The target is a CDC27 family protein from an unclassified Lebetimonas, possibly a single domain of it.

Target sequence: MTLAKNYYKNGDYENALKWAKNANLQNKNKPESWIIVAKSLYKLNQKQKAIKILKIYYDYTKNKDILNIIERMKNGETF

The binder is a nanobody, numbered sequentially along its chain rather than by an antibody scheme.

Starting sequence: QVQLVQSGGGLVQAGGSLRLSCAASVRNSTIDLMGWYRQAPGKQRELVADILYASIIRYADSGKGRFTISRDNAKNTVYLQMNRLKPEDTAVYYCHAELFDGSIHDAWGQGTQVTVSS

The predicted pose of the binder on its target:
């Protein structure tokens, strides 16, 4: 997961997305990797896809932190 | 890009069952989300079920408890088992595939008619 975080902080959202997706395939129960997938899609101008994957993850986990991120993306907030 | 070929569907009596299949072809990519939508005459297309990778599943309320989605990642094929069918399930069913890879690519199947008679 550290690799995807570093790519995201450096503005390399395509690699952040790639490595966060790989982490999700290994362990679907880590919300940080799902959040980086969504934030990376958001930065790549795919706002609706970012919100969609977070909604699927929220329905699966009921993690309220995910719901907060969805609302912030709907409001056009910067990440 | 992604091509989807659907099979299954048809005419069935109420209470019956149908199984829909959708095979995807894609070059050097992983399809992240696959699912099924339906559209009845005069209505908007609505989600029936989808599956993220092979593990995270959503069902619309209309088919919950009666419909089962499954996926074979090795074949890039998604299935919808529909049991205890009702006339209100009559619609054209569409397979959908989506990639979360930074590109704007998703794909729809050709549609298959499901008709449930009373």
């Amino acid at each position: 997961m550290t690799l995807a975080k570093n790519y995201y902080k450096n503005g390399d959202y395509e690699n952040a997305l790639k490595w966060a997706k790989n982490a999700n395939l290994q362990n679907k129960n880590k919300p940080e990797s799902w959040i980086i997938v969504a934030k990376s899609l958001y930065k790549l101008n795919q706002k609706q896809k970012a919100i969609k994957i977070l909604k699927i993850y929220y329905d699966y986990t009921k993690n309220k932190d995910i719901l907060n991120i969805i609302e912030r993306m709907k409001n056009g907030e910067t990440f | 890009q992604v091509q989807l070929v659907q099979s299954g569907g048809g005419l069935v009596q109420a209470g019956g069952s149908l199984r829909l299949s959708c095979a995807a072809s894609v070059r050097n990519s992983t399809i992240d989300l696959m699912g099924w939508y339906r559209q009845a005459p005069g209505k908007q297309r609505e989600l029936v079920a989808d599956i993220l990778y092979a593990s995270i599943i959503r069902y619309a309320d209309s088919g919950k408890g009666r419909f089962t989605i499954s996926r074979d990642n090795a074949k890039n094929t998604v299935y919808l088992q529909m049991n205890r069918l009702k006339p209100e399930d009559t619609a054209v069913y569409y397979c959908h595939a989506e990639l979360f890879d930074g590109s704007i690519h998703d794909a729809w199947g050709q549609g298959t008619q499901v008709t449930v008679s009373s």

The site is mostly helical. It offers nonpolar and aromatic side chains (L17, L25, W34, L41, L44, I53, I56, Y57, Y60) among lysines (K21, K28, K49, K52), along with N24, Q46 and D59. All structures and binding outcomes here are computer predictions, not measurements. Each step makes replacements in the reference, the best binder so far, and is compared with it.

The first step, F100Y + H105E, leaves predicted affinity about the same. In CDR3, tyrosine keeps the phenylalanine's contacts with target L41 and I53 and its backbone hydrogen bond to target K21, and also reaches target K49. Position 105 only grazes that lysine, before and after. The starting design remains the reference.

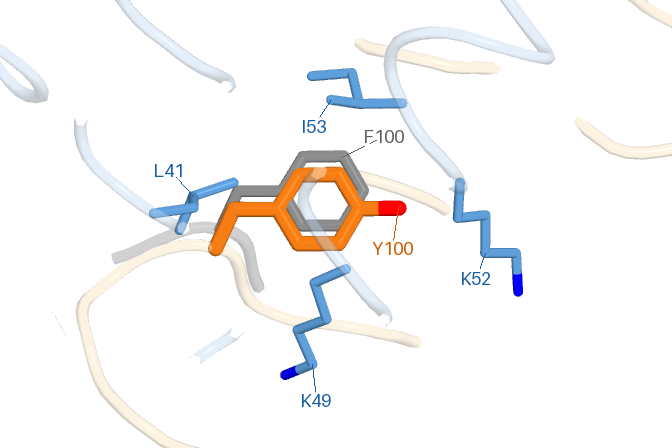
F100Y near target L41, K49, K52 and I53, with the old side chain in gray, the new one in orange and target residues in blue. Each close-up shows one of several predicted models, with close polar atoms joined by dashes; the discussion ignores those that don't recur across predictions.

With L52M + I56T, computed binding goes down. In the reference, these CDR2 residues both lie against target W34, with binder L52 also meeting target I53 and I56, and binder I56 meeting target Y60. The variant cannot be placed reliably, so its contacts are unknown. Threonine may be too small and polar for this patch, but the methionine could also be responsible.

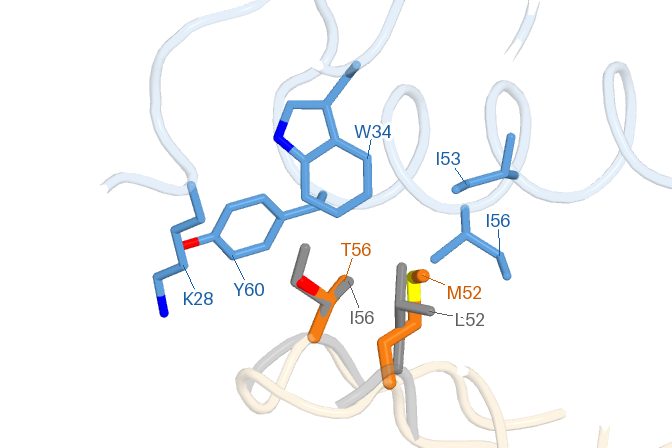
L52M + I56T laid onto the earlier design's pose, near target K28, W34, I53, I56 and Y60.

E98D + D101S is level with the reference by the score and is not kept. The shorter acid at CDR3 position 98 retains the salt bridge to target K52 and adds one to target K49, so either acid seems to suit these lysines. Position 101 stays at the fringe of the interface.

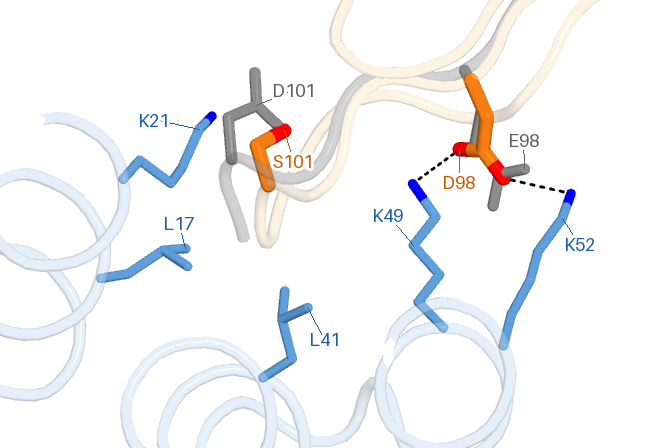
E98D + D101S beside target L17, K21, L41, K49 and K52.

S55I makes no real difference to computed binding. The larger CDR2 side chain still touches target K28 and extends to target Y60, while binder L33 loses contact with target I56. The gain and loss may offset each other, and the reference stands.

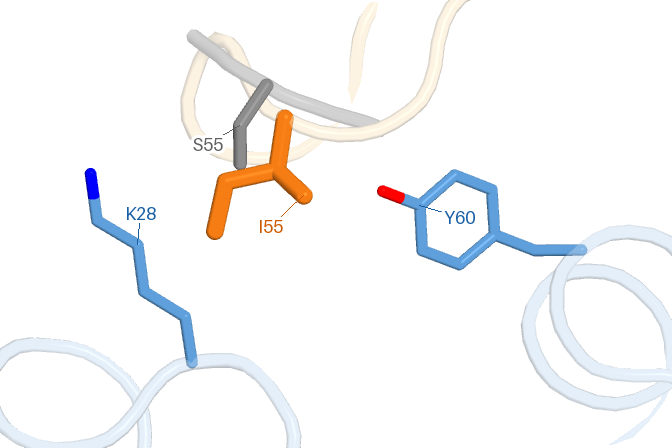
S55I with target K28 and Y60.

Predicted affinity is higher with Y53Q, which becomes the reference. The CDR2 tyrosine rested against target L25 and W34, and glutamine keeps only the tryptophan contact. The contacts do not explain the gain, though a slimmer, flexible side chain may fit more easily here.

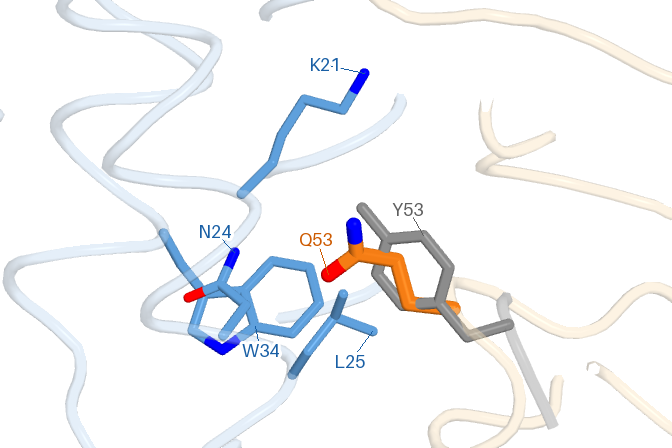
Y53Q among target K21, N24, L25 and W34.

Q53Y + S103N is inferior by the score. The restored tyrosine covers target N24, L25 and W34, but binder I56 slips away from target Y57. In CDR3, the asparagine lacks the backbone hydrogen bond that S103 made to target K49. The result agrees with the previous step's preference for glutamine, although S103N may contribute.

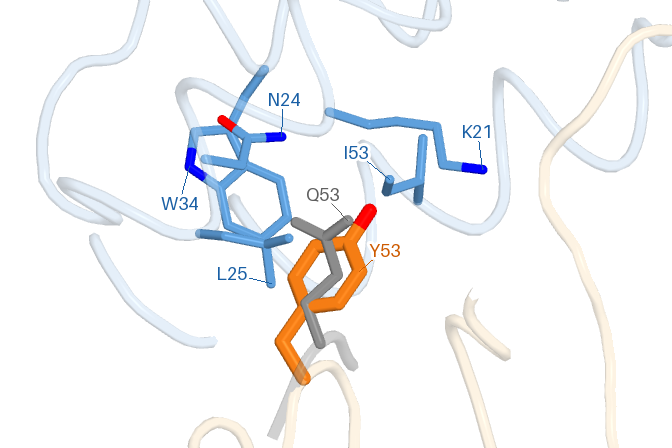
Q53Y with target K21, N24, L25, W34 and I53.

S55I + D101T is predicted to stabilize the complex and is carried forward. Where serine just brushed target K28, isoleucine lies against both K28 and L25, a sensible setting for a nonpolar group. Binder Q53 now meets target K21 and hydrogen bonds to its backbone. T101 remains peripheral, and binder S103 loses its bond to target K49. Since S55I alone was neutral beside Y53, the gain could reflect its new neighbor Q53, the threonine, or both.

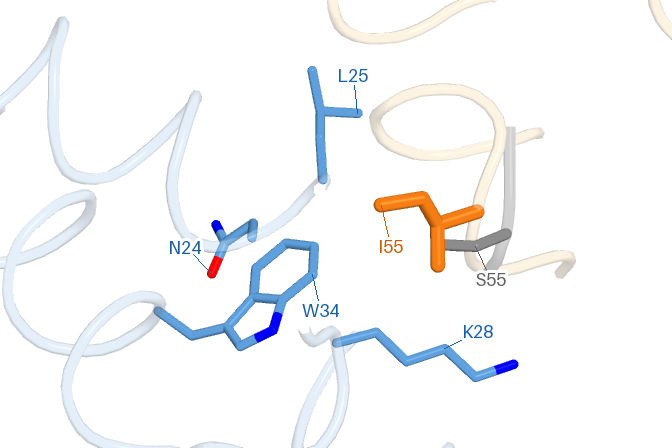
S55I near target N24, L25, K28 and W34.

L52F + F100L is expected to be a much weaker binder. The ring at position 52 keeps target W34 but trades target I56 for I53. Leucine at 100 still reaches target L41 and I53, yet the backbone hydrogen bond to target K21 disappears, as does the one from binder L99 to target K49. Both positions stay hydrophobic, which suggests that shape matters at one or both.

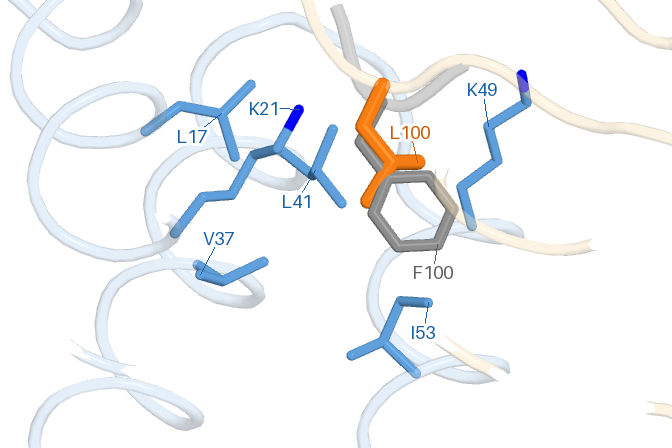
F100L among target L17, K21, V37, L41, K49 and I53.

Computed binding falls sharply with D32P. The CDR1 aspartate formed a salt bridge with target K21, whereas proline is uncharged and hardly reaches it. Binder Q53 also loses its hydrogen bonds to target N24 and the K21 backbone. The missing charge, proline's constraint on the loop, or both probably disrupt this polar cluster.

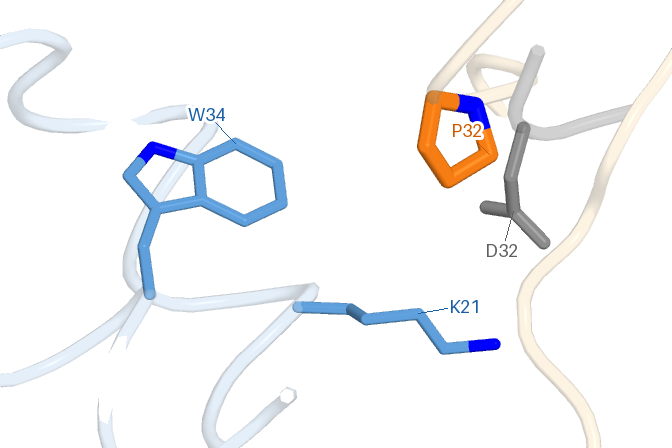
D32P next to target K21 and W34.

I56S + R58F gives a far lower predicted affinity. In the reference, binder I56 sits among target W34, I56, Y57 and Y60, and binder R58 leans on target I56. No dependable pose emerges for the variant. As in the second step, a small hydroxyl-bearing residue at 56 accompanies the drop, hinting that this aromatic patch needs nonpolar bulk, though neither step tests that alone.

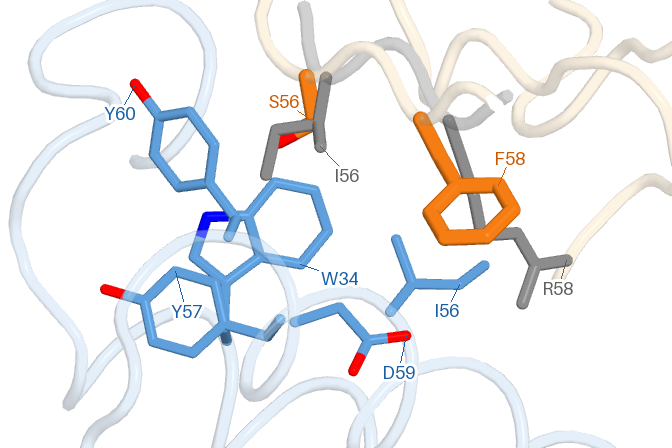
I56S + R58F with target W34, I56, Y57, D59 and Y60.

L33N + R58Y is superior by the score and takes over as the reference. Tyrosine in CDR2 keeps the contact with target I56 and adds target D59, while the CDR1 asparagine gives up leucine's contact with target I56. Binder D50 now touches that isoleucine and forms a salt bridge with target K52, although binder L99 and F100 lose their backbone hydrogen bonds. Removing a positive charge near the lysine may help, but the two replacements cannot be separated here.

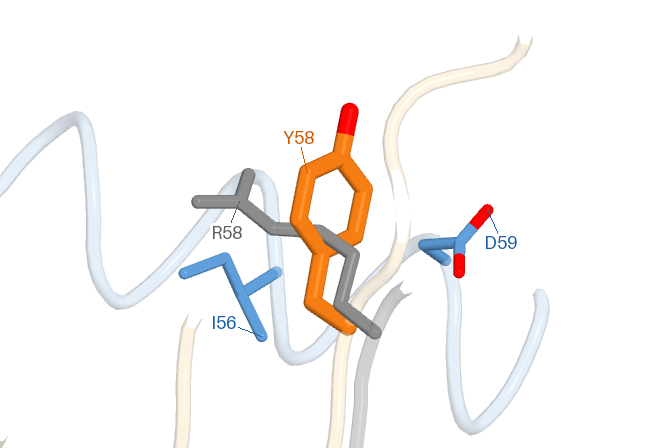
R58Y beside target I56 and D59.

Y58R + I104P is predicted to destabilize the complex. Arginine puts a positive charge close to target K52, and salt bridges are lost from binder D50 to that lysine and from framework K64 to target D59. In CDR3, I104 spanned target L41, L44, Q46 and K49, but proline keeps only Q46. Either charge repulsion or lost packing could account for the decline.

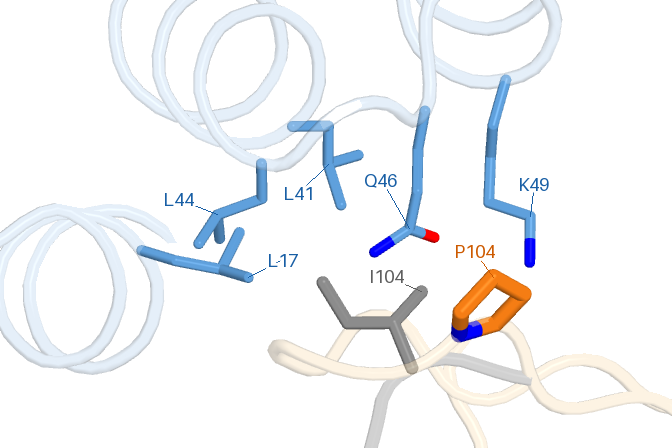
I104P near target L17, L41, L44, Q46 and K49.

With D50L + F100R, predicted affinity is much lower. The pose shifts, and leucine at CDR2 position 50 cannot pair with target K52 as aspartate did. F100 was nestled among target L17, K21, L41 and I53, whereas arginine finds no lasting partner. A cation is plausibly a poor match for a nonpolar patch bordered by lysines, but the lost salt bridge may matter too.

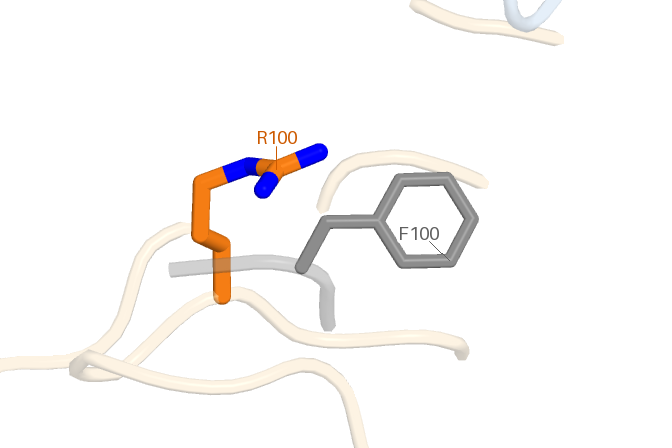
F100R, with the old binder laid onto the new pose and no target residue close enough to draw.

Computed binding goes up with A54G + S103Q, and the pair enters the reference. Neither position, in CDR2 and CDR3 respectively, holds a consistent target contact before or after. Binder I56 does newly reach target K28. Glycine might let CDR2 settle differently, but the contacts offer no firm explanation.

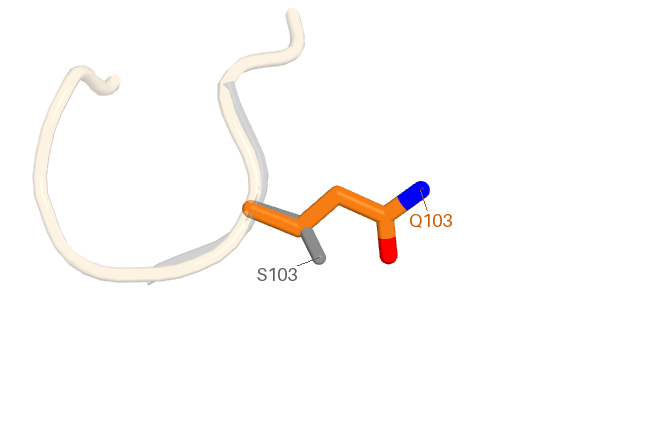
S103Q, with no target residue close enough to draw.

I55S is expected to be a weaker binder. Isoleucine lay against target N24, L25, K28 and W34, with a backbone hydrogen bond to K28, and serine only skims that lysine. This single replacement shows that the predictions now favor isoleucine. Its neutral showing in the fourth step suggests that its value depends on the surrounding residues.

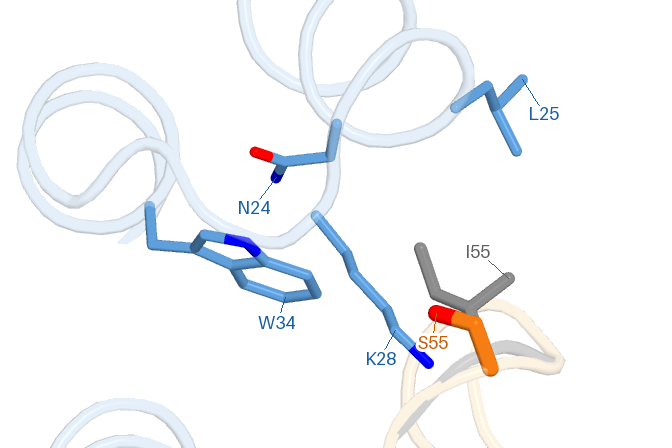
I55S with target N24, L25, K28 and W34.

I104P + D106E leaves computed binding essentially unchanged and is not adopted. Proline again retains only target Q46, and glutamate loses the salt bridge that D106 made with target K49, while binder G102 gains a backbone hydrogen bond to target Q46. These CDR3 contacts appear dispensable, which points to Y58R as the likelier cause of the decline when it was paired with I104P.

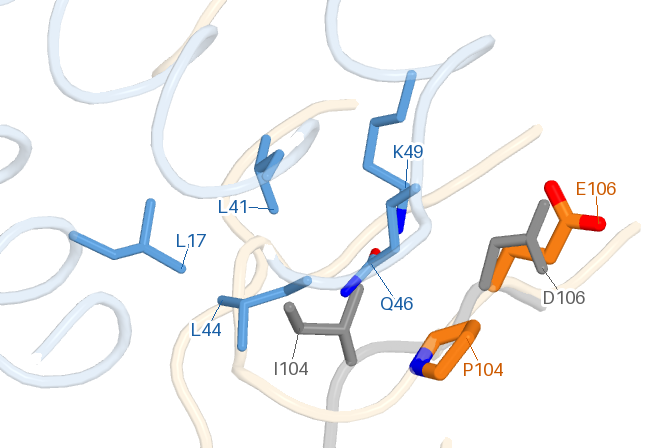
I104P + D106E near target L17, L41, L44, Q46 and K49.

Predicted affinity is lower for L52I. Isoleucine still meets target W34 and I56 but loses target I53. The two side chains are the same size, so branching closer to the backbone probably makes for a poorer fit.

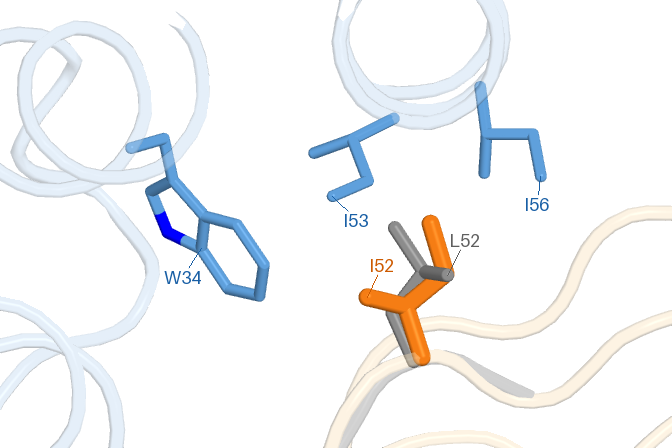
L52I against target W34, I53 and I56.

The best design overall is therefore the reference established by A54G + S103Q. It carries L33N + Y53Q + A54G + S55I + R58Y + D101T + S103Q, has a confidently modelled interface, and is predicted to bind far more strongly than the starting nanobody.

Final sequence: QVQLVQSGGGLVQAGGSLRLSCAASVRNSTIDNMGWYRQAPGKQRELVADILQGIIIYYADSGKGRFTISRDNAKNTVYLQMNRLKPEDTAVYYCHAELFTGQIHDAWGQGTQVTVSS

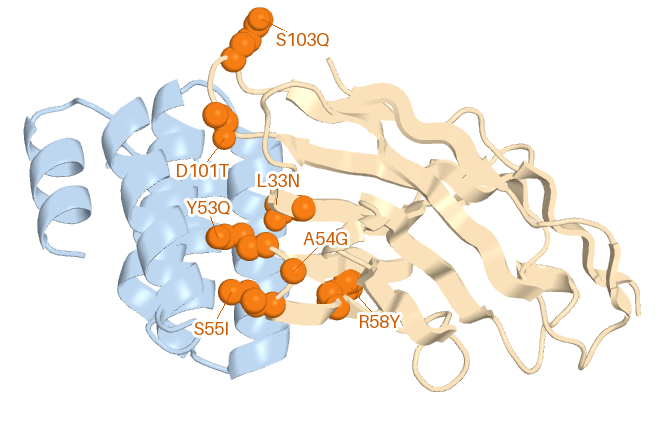
The final complex, with the target in pale blue, the binder in pale orange and side chains that differ from the start as orange spheres.

For this target, the predictions favor a closely fitted nonpolar CDR2 surface around target W34. Binder position 52 prefers leucine, which also reaches target I53 and I56. Isoleucines at binder 55 and 56 cover the area from target L25 to Y57 and Y60. Glutamine is favored over tyrosine at binder 53, where it hydrogen bonds to target N24 and the K21 backbone, and tyrosine appears to suit binder 58. In CDR3, an aromatic ring at 100 is favored against target L41 and I53, with tyrosine tolerated in an early design.

Around this core, the modelled interface pairs binder acids with target lysines: D32 with K21, D50 with K52, and E98 with K49 and K52. The clearest replacements to avoid are proline at binder 32, isoleucine at 52 and, in the improved design, serine at 55. Evidence from paired replacements also argues against small polar residues at 56, arginine at 58 or 100, and removing the acid at 50. Binder positions 104 to 106 appear more forgiving.